Designing an antibody Fv against a bacterial tyrosine phosphatase

The target is the low molecular weight protein-tyrosine-phosphatase of Erysipelothrix rhusiopathiae.

Target sequence: MKHILFVCLGNICRSPMAEGIFKNLYGDQYVVGSAATSSWEHGNPVHPGTASILEEMGVSTDGLSSTQIKINDFYEYDYIIGMDKRNVENILKIAPKGTEHKVYLFLDLVDDLKGQEVPDPYYTGDFEETKNLILQGSHAWNQFLTKKE

Starting Fv, with VH and VL each numbered sequentially: VH: DVQLQESGPSLVKPSQTLSLTCSVTGDSVDDDPISWIRKFPGNRLEYMGYVKYNGSSGYNPSLKSRISITRDTSKNQYYLDLNSVTTEDTATYYCANPPLPYWGQGTLVTVSA VL: DIVLTQSPATLSVTPGNSVSLSCRASQSLRNALHWYQQKSHESPRLLIKYVSMLESGIPSRFSGSGSGTDFTLSINSVETEDFGMYFCQQDDSPPVTFGGGTKLEIK

The two are predicted to dock like this:
Amino acid sequence: MKHILFVCLGNICRSPMAEGIFKNLYGDQYVVGSAATSSWEHGNPVHPGTASILEEMGVSTDGLSSTQIKINDFYEYDYIIGMDKRNVENILKIAPKGTEHKVYLFLDLVDDLKGQEVPDPYYTGDFEETKNLILQGSHAWNQFLTKKE
Amino acid sequence: DVQLQESGPSLVKPSQTLSLTCSVTGDSVDDDPISWIRKFPGNRLEYMGYVKYNGSSGYNPSLKSRISITRDTSKNQYYLDLNSVTTEDTATYYCANPPLPYWGQGTLVTVSA
Amino acid sequence: DIVLTQSPATLSVTPGNSVSLSCRASQSLRNALHWYQQKSHESPRLLIKYVSMLESGIPSRFSGSGSGTDFTLSINSVETEDFGMYFCQQDDSPPVTFGGGTKLEIK
């Protein structure tokens, strides 16, 4: 069973949305979590916009709170997936030697979107756009992970 | 941990461009994005805009035609340019990290002939 | 833009008494409503995040409550160090906006 960690800046908008969506679609096949690259949202709840998206899909946001990525996460997770290029850069800055190969950019597996970033709806205000991209990326990630079995 | 400090001129003449610098020290993980906020003499606060590490920015619509927020990643510096200032732009200017737990000390800019 | 209306504009209080400051939003917010204190010659300081979560290092005499469009900052037994400006701030929807402030002053 693969362990998947979604990572964004604050762990209140993008990565909790990805965690909730991925668990909802494929949760029986994976251990899924999310984390932040920064510390300033530590312990904070998901943003209301992300909570609305997840609740419309029937996914509870109870108990979800921002947690900063830790060194032990590189040993507990098989895939550590940044929502944007800055996330990937910051994850790699703390990655223990020999774990760098676990780090990916979320949309790199979507053929039309390789190298692209998941927009931060905190600033854009468009949580539906972010949801749509996360759905596309989640499908691509599930296809990739099932082929590696 | 992030420390932010604003710098620039304290006096600017009407019609000129106001240019300020935010210098950031500490862990660079905490400096994305950086925002500018100003406080008018009547204590009203206005969020001006932000710039992300990748250079993309967003501005308060009330300022969009006059404002530019940029960064130099090699210097860990963030810049505010506000064009065509008037005396109504007199304010204390702050830089802050989002979602705003850490603010710089602020710098008072007076716009006067 | 979401307008935050704070009342009263000025609140005079004798130290030791308790006060409540009001913030009303122009549309319903979930929990993205925060409170700042600003004393003379200082930068704003975050007091309360997400309606009711006390920021680390903030005295327990401060508390927050509310929902929808109506939010309250309460100070139990005001101390002399508490005098200054108080602002509410929302980041539920961009752009970020602030309330007009309440000045807390000695009676």
């Amino acid at each position: 069973m693969k362990h998947i960690l979604f990572v964004c800046l604050g762990n209140i908008c993008r990565s909790p949305m990805a965690e909730g969506i991925f668990k909802n679609l494929y949760g029986d096949q994976y251990v899924v979590g999310s984390a932040a690259t920064s510390s300033w949202e530590h312990g904070n709840p998901v943003h209301p916009g992300t909570a609305s998206i997840l609740e419309e899909m029937g996914v509870s946001t109870d108990g979800l709170s921002s947690t900063q990525i830790k060194i032990n996460d590189f040993y507990e997770y098989d895939y550590i997936i940044g929502m944007d290029k800055r996330n990937v850069e910051n994850i790699l800055k703390i990655a223990p030697k020999g774990t760098e190969h676990k780090v990916y950019l979320f949309l790199d597996l979507v053929d039309d979107l390789k190298g692209q970033e998941v927009p931060d709806p905190y600033y854009t205000g468009d949580f539906e756009e972010t949801k749509n991209l996360i759905l596309q990326g989640s499908h691509a990630w599930n296809q990739f992970l099932t082929k590696k079995e | 941990d992030v420390q932010l400090q604003e710098s620039g001129p304290s006096l600017v003449k009407p019609s000129q461009t106001l240019s300020l610098t935010c210098s950031v020290t500490g862990d660079s993980v905490d400096d994305d994005p950086i925002s500018w906020i100003r406080k008018f003499p009547g204590n009203r606060l206005e969020y001006m805009g932000y710039v992300k590490y990748n250079g993309s920015s967003g501005y308060n619509p009330s300022l969009k035609s006059r404002i530019s927020i940029t960064r130099d990643t090699s210097k860990n510096q963030y810049y505010l340019d506000l064009n065509s200032v008037t005396t109504e732009d007199t304010a204390t200017y702050y830089c802050a990290n989002p979602p705003l737990p850490y603010w710089g000390q602020g710098t008072l800019v007076t716009v006067s002939a | 833009d979401i307008v935050l209306t704070q009342s009263p504009a000025t609140l005079s209080v004798t130290p030791g008494n308790s006060v409540s400051l009001s913030c009303r939003a122009s549309q319903s917010l979930r929990n993205a409503l925060h409170w700042y204190q600003q004393k003379s010659h200082e930068s704003p300081r975050l007091l309360i995040k997400y309606v009711s979560m006390l920021e680390s290092g903030i005295p327990s005499r401060f508390s927050g409550s509310g929902s929808g469009t109506d939010f309250t900052l309460s100070i139990n037994s005001v101390e002399t160090e508490d005098f200054g400006m108080y602002f509410c701030q929302q980041d539920d929807s961009p752009p970020v906006t602030f309330g007009g402030g309440t000045k807390l002053e000695i009676k």

All structures and binding changes here are computational predictions, and none has been checked by experiment.

What happens when VH K52Y, VH N54I and VL Y50L are made together? VH K52 lies near the target's like-charged R14, VH N54 hydrogen-bonds to target E117, and VL Y50 touches target E41, N44 and P45. The mutant is predicted to diminish binding greatly, so the starting design remains the parent sequence. No reliable pose emerges, and no single edit can be blamed.

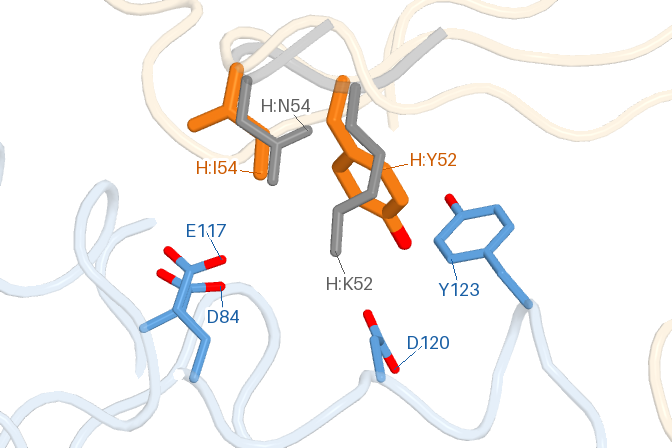
VH K52Y and N54I overlaid on the parent's pose near target D84, E117, D120 and Y123, with old side chains gray, new ones orange and target residues blue. In every panel, a dashed line is a polar contact in that particular model; the discussion ignores those that don't recur across predictions.

VL R30 rests on target P48 and hydrogen-bonds to its backbone and to target S52. How does VL R30K fare? It underperforms badly in silico and is dropped. Its pose is uncertain, but since lysine keeps the charge, arginine's reach and branched hydrogen-bonding tip probably matter.

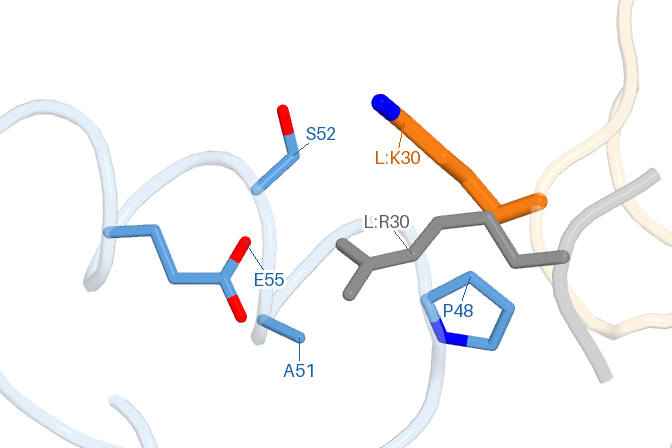
VL R30K beside target P48, A51, S52 and E55.

What does VH D31Y do to a position that forms a salt bridge with target R86? It is expected to hurt and is rejected. The new contacts are unclear, though a neutral ring cannot replace the charge pairing.

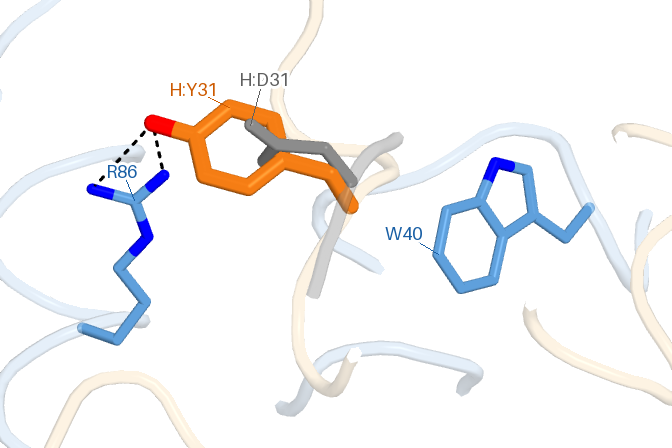
VH D31Y with target W40 and R86.

VH P98 only grazes target W40. What follows from VH P98F? Predicted binding falls steeply, and the parent sequence stands. The mutant cannot be placed with confidence; the bulky ring may crowd or reshape CDR-H3.

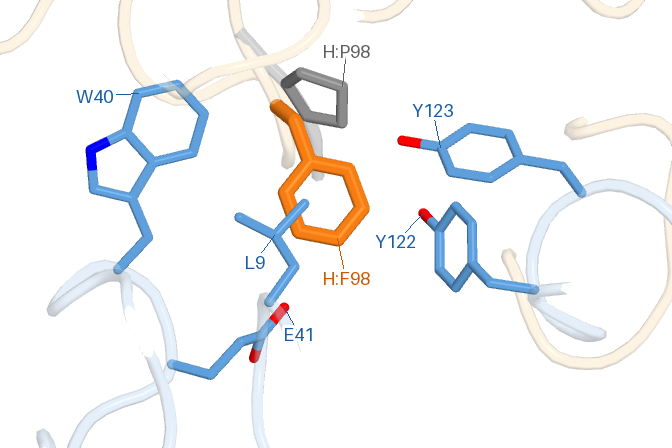
VH P98F among target L9, W40, E41, Y122 and Y123.

How does VH P33R perform, replacing a proline that lies against target Y123? Predicted binding is about unchanged, and the edit is not kept. Arginine still touches Y123, hydrogen-bonds to it and forms a salt bridge with target D120. Its closeness to the target's positive R14, and lost links to target R86 and E117, may cancel those gains.

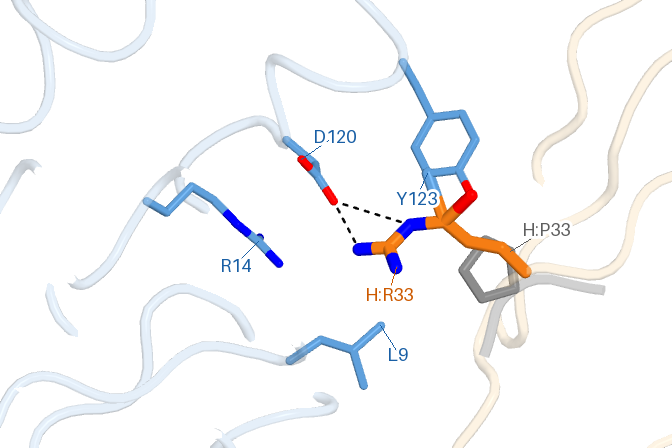
VH P33R with target L9, R14, D120 and Y123.

VH Y50 also leans on target Y123. What is the effect of VH Y50N? It is expected to reduce affinity sharply and is discarded. There is no dependable pose, but a small amide would plausibly cover the target's ring poorly.

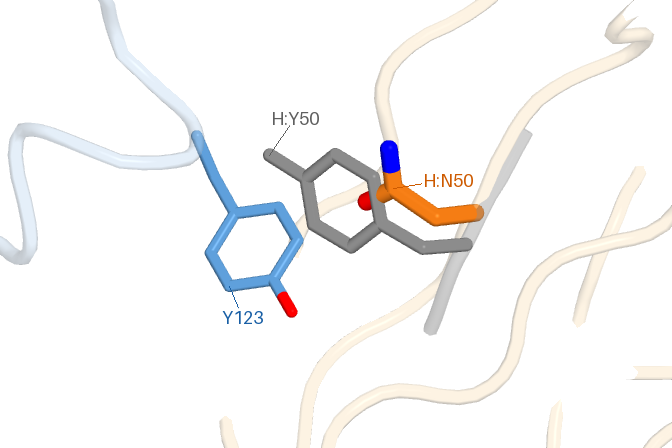
VH Y50N next to target Y123.

What about combining VL R30G, Y50F and P94G? On the target, the arginine touches P48 and S52, the tyrosine E41, N44 and P45, and the proline G125. This mutant underperforms severely in silico and is set aside. Its contacts are unresolved and the edits inseparable, although the loss fits the earlier sensitivity of VL R30.

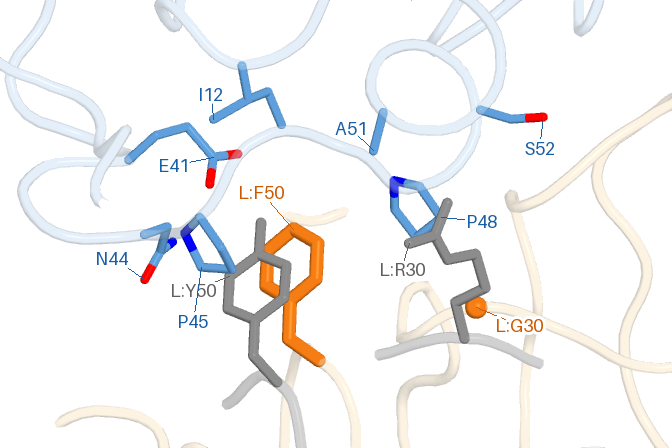
VL Y50F and R30G near target E41, N44, P45, P48 and S52.

VH P98 skims target W40, VH P101 rests on it, and VL V96 just reaches target Y122. What comes of VH P98G, VH P101Q and VL V96W together? They are predicted to boost binding and enter the parent sequence. The glycine's backbone hydrogen-bonds to target Y123, the glutamine stays against W40, and the tryptophan covers Y122 and Y123. A freer loop and broader aromatic packing could both contribute, but no edit can be credited alone.

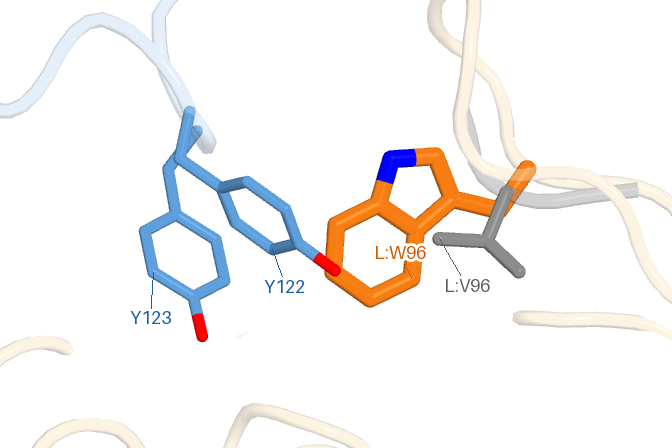
VL V96W with target Y122 and Y123.

What does VL D92L change, given that the aspartate has no lasting target contact? It is expected to enhance affinity and is kept. Leucine settles against target P48, probably burying some of that nonpolar ring. Elsewhere, VH D30 gains a hydrogen bond to target W40, and VL K49 trades its bond to the W40 backbone for a salt bridge with target E41.

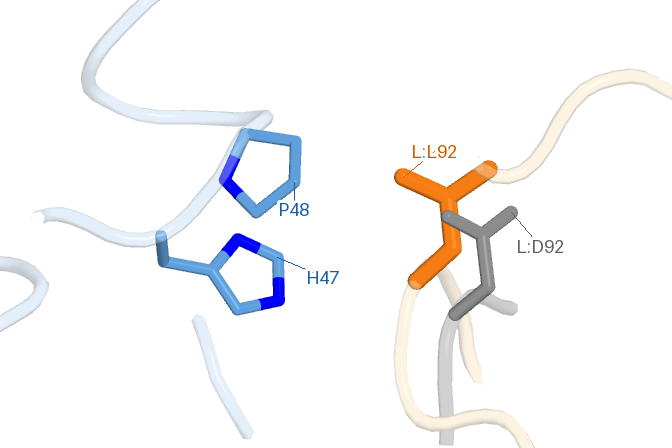
VL D92L beside target H47 and P48.

VL A32 sits against the same target P48. How does VL A32V compare? It is predicted to diminish binding, so alanine stays. Valine touches P48 too, leaving the loss unexplained by contacts; space may be too tight for a branched side chain.

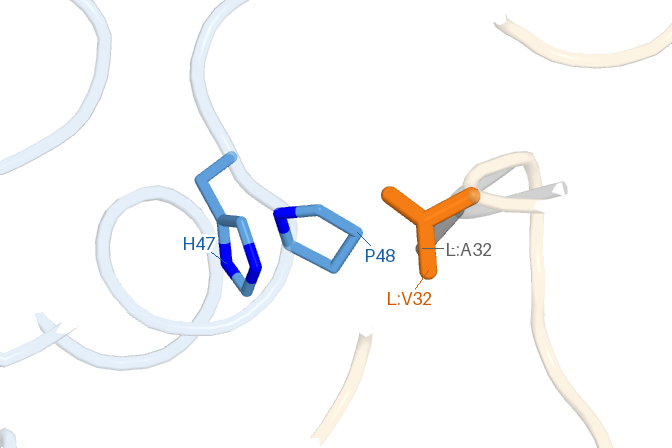
VL A32V beside target H47 and P48.

In the current parent sequence, VH S28 hydrogen-bonds to target N90 and K93. What does VH S28A do? It performs about equally in silico and is not adopted. Those bonds disappear, but a new one from its backbone to target R86 may compensate.

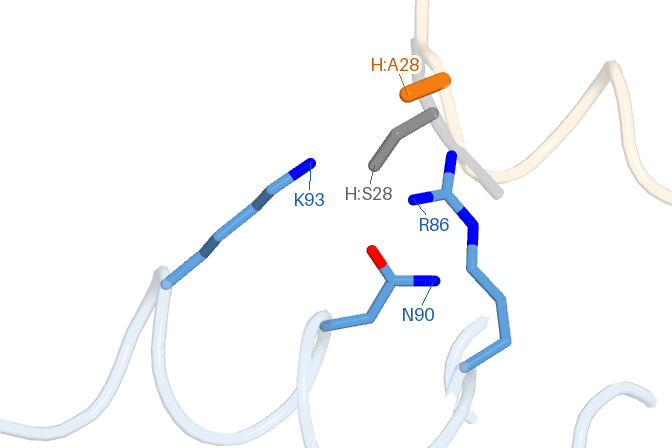
VH S28A with target R86, N90 and K93.

VH K52 now forms a salt bridge with target D120 while still lying near target R14. What happens with VH K52Y alone? The mutant outperforms the parent sequence in silico and replaces it. On the target, tyrosine hydrogen-bonds to R14, D84 and D120 and lies against D120 and Y123. A neutral, polar ring likely suits this patch of mixed charges better than lysine. The first mutant included this edit, showing that a losing combination can contain a change that helps in another setting.

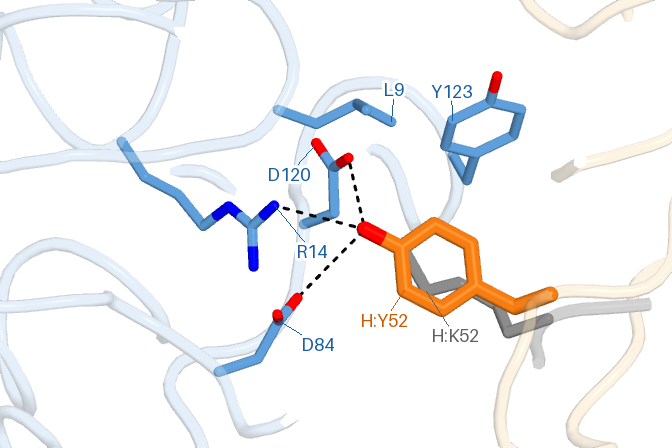
VH K52Y among target L9, R14, D84, D120 and Y123.

What results from VH V29I, where valine contacts target T37 and S38? Little change in affinity is expected, and valine remains. Isoleucine keeps T37 and exchanges S38 for target N90, apparently an even trade.

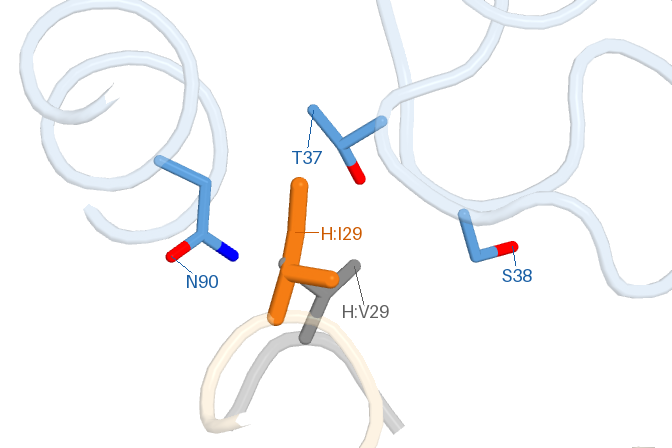
VH V29I near target T37, S38 and N90.

VH I34 makes no consistent contact with the target. How does VH I34W turn out? It is expected to help and is carried forward. The larger ring reaches target W40, which likely accounts for the gain. Shifts along CDR-H1 may also contribute, as VH D30 leaves W40 for a salt bridge with target R86.

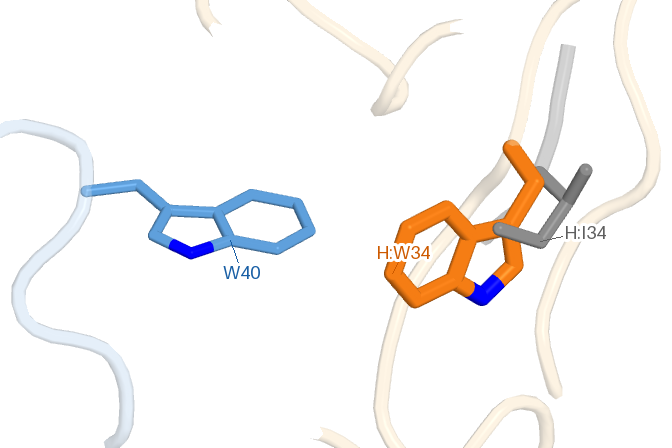
VH I34W with target W40.

VH D32 now lies against target W40. What is the result of VH D32L? Predicted binding holds roughly level, so aspartate stays. Leucine touches the same ring and its neighbors add contacts, yet a more hydrophobic side chain seems to offer no net benefit here.

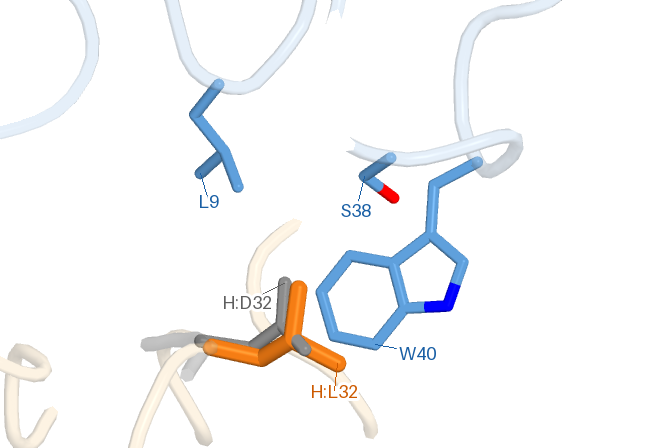
VH D32L near target L9, S38 and W40.

With VH Y50 still against target Y123, how does VH Y50L fare? It is expected to reduce affinity and is rejected. Leucine maintains the contact, but the losses with both leucine and asparagine suggest that this position prefers a broad aromatic face.

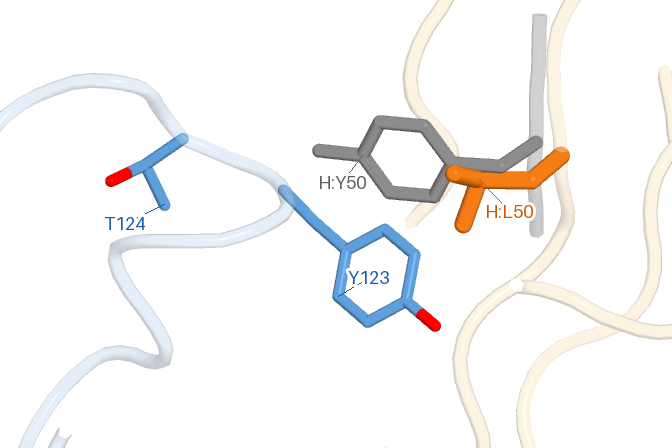
VH Y50L beside target Y123 and T124.

The best design overall carries VH I34W, K52Y, P98G and P101Q with VL D92L and V96W. It far outperforms the starting Fv in silico, and its interface is modelled with confidence.

Final sequence: VH: DVQLQESGPSLVKPSQTLSLTCSVTGDSVDDDPWSWIRKFPGNRLEYMGYVYYNGSSGYNPSLKSRISITRDTSKNQYYLDLNSVTTEDTATYYCANGPLQYWGQGTLVTVSA VL: DIVLTQSPATLSVTPGNSVSLSCRASQSLRNALHWYQQKSHESPRLLIKYVSMLESGIPSRFSGSGSGTDFTLSINSVETEDFGMYFCQQDLSPPWTFGGGTKLEIK

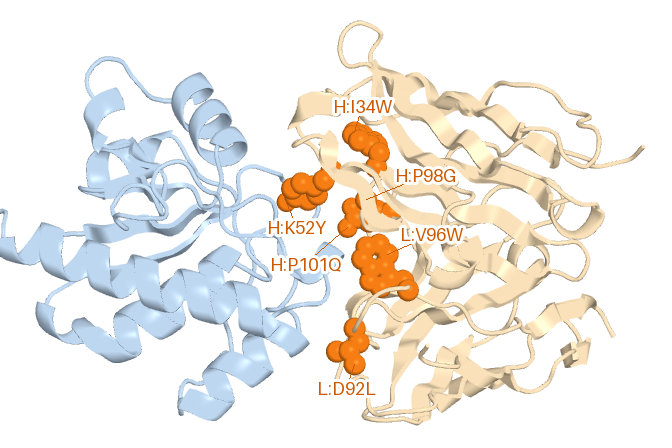
The final complex, with the target pale blue, the binder pale orange and side chains changed from the start as orange spheres.

The predictions favor a binder that surrounds the target's W40, Y122 and Y123 with rings. VH W34 meets W40, VH Y50 and Y52 meet Y123, and VL W96 spans both tyrosines, though it is tested only alongside VH G98 and Q101. Near the target's charged R14, D84 and D120, they favor neutral hydrogen bonding from tyrosine at VH 52, joined in the model by VH Y53.

Around target P48, the preferred set is arginine at VL 30, a small alanine at VL 32 and a nonpolar leucine at VL 92. Aspartates at VH 30 and 31 supply polar links to target R86 and N90. The predictions argue against lysine at VL 30, valine at VL 32, bulky aromatics at VH 31 or 98, and removing the ring at VH 50.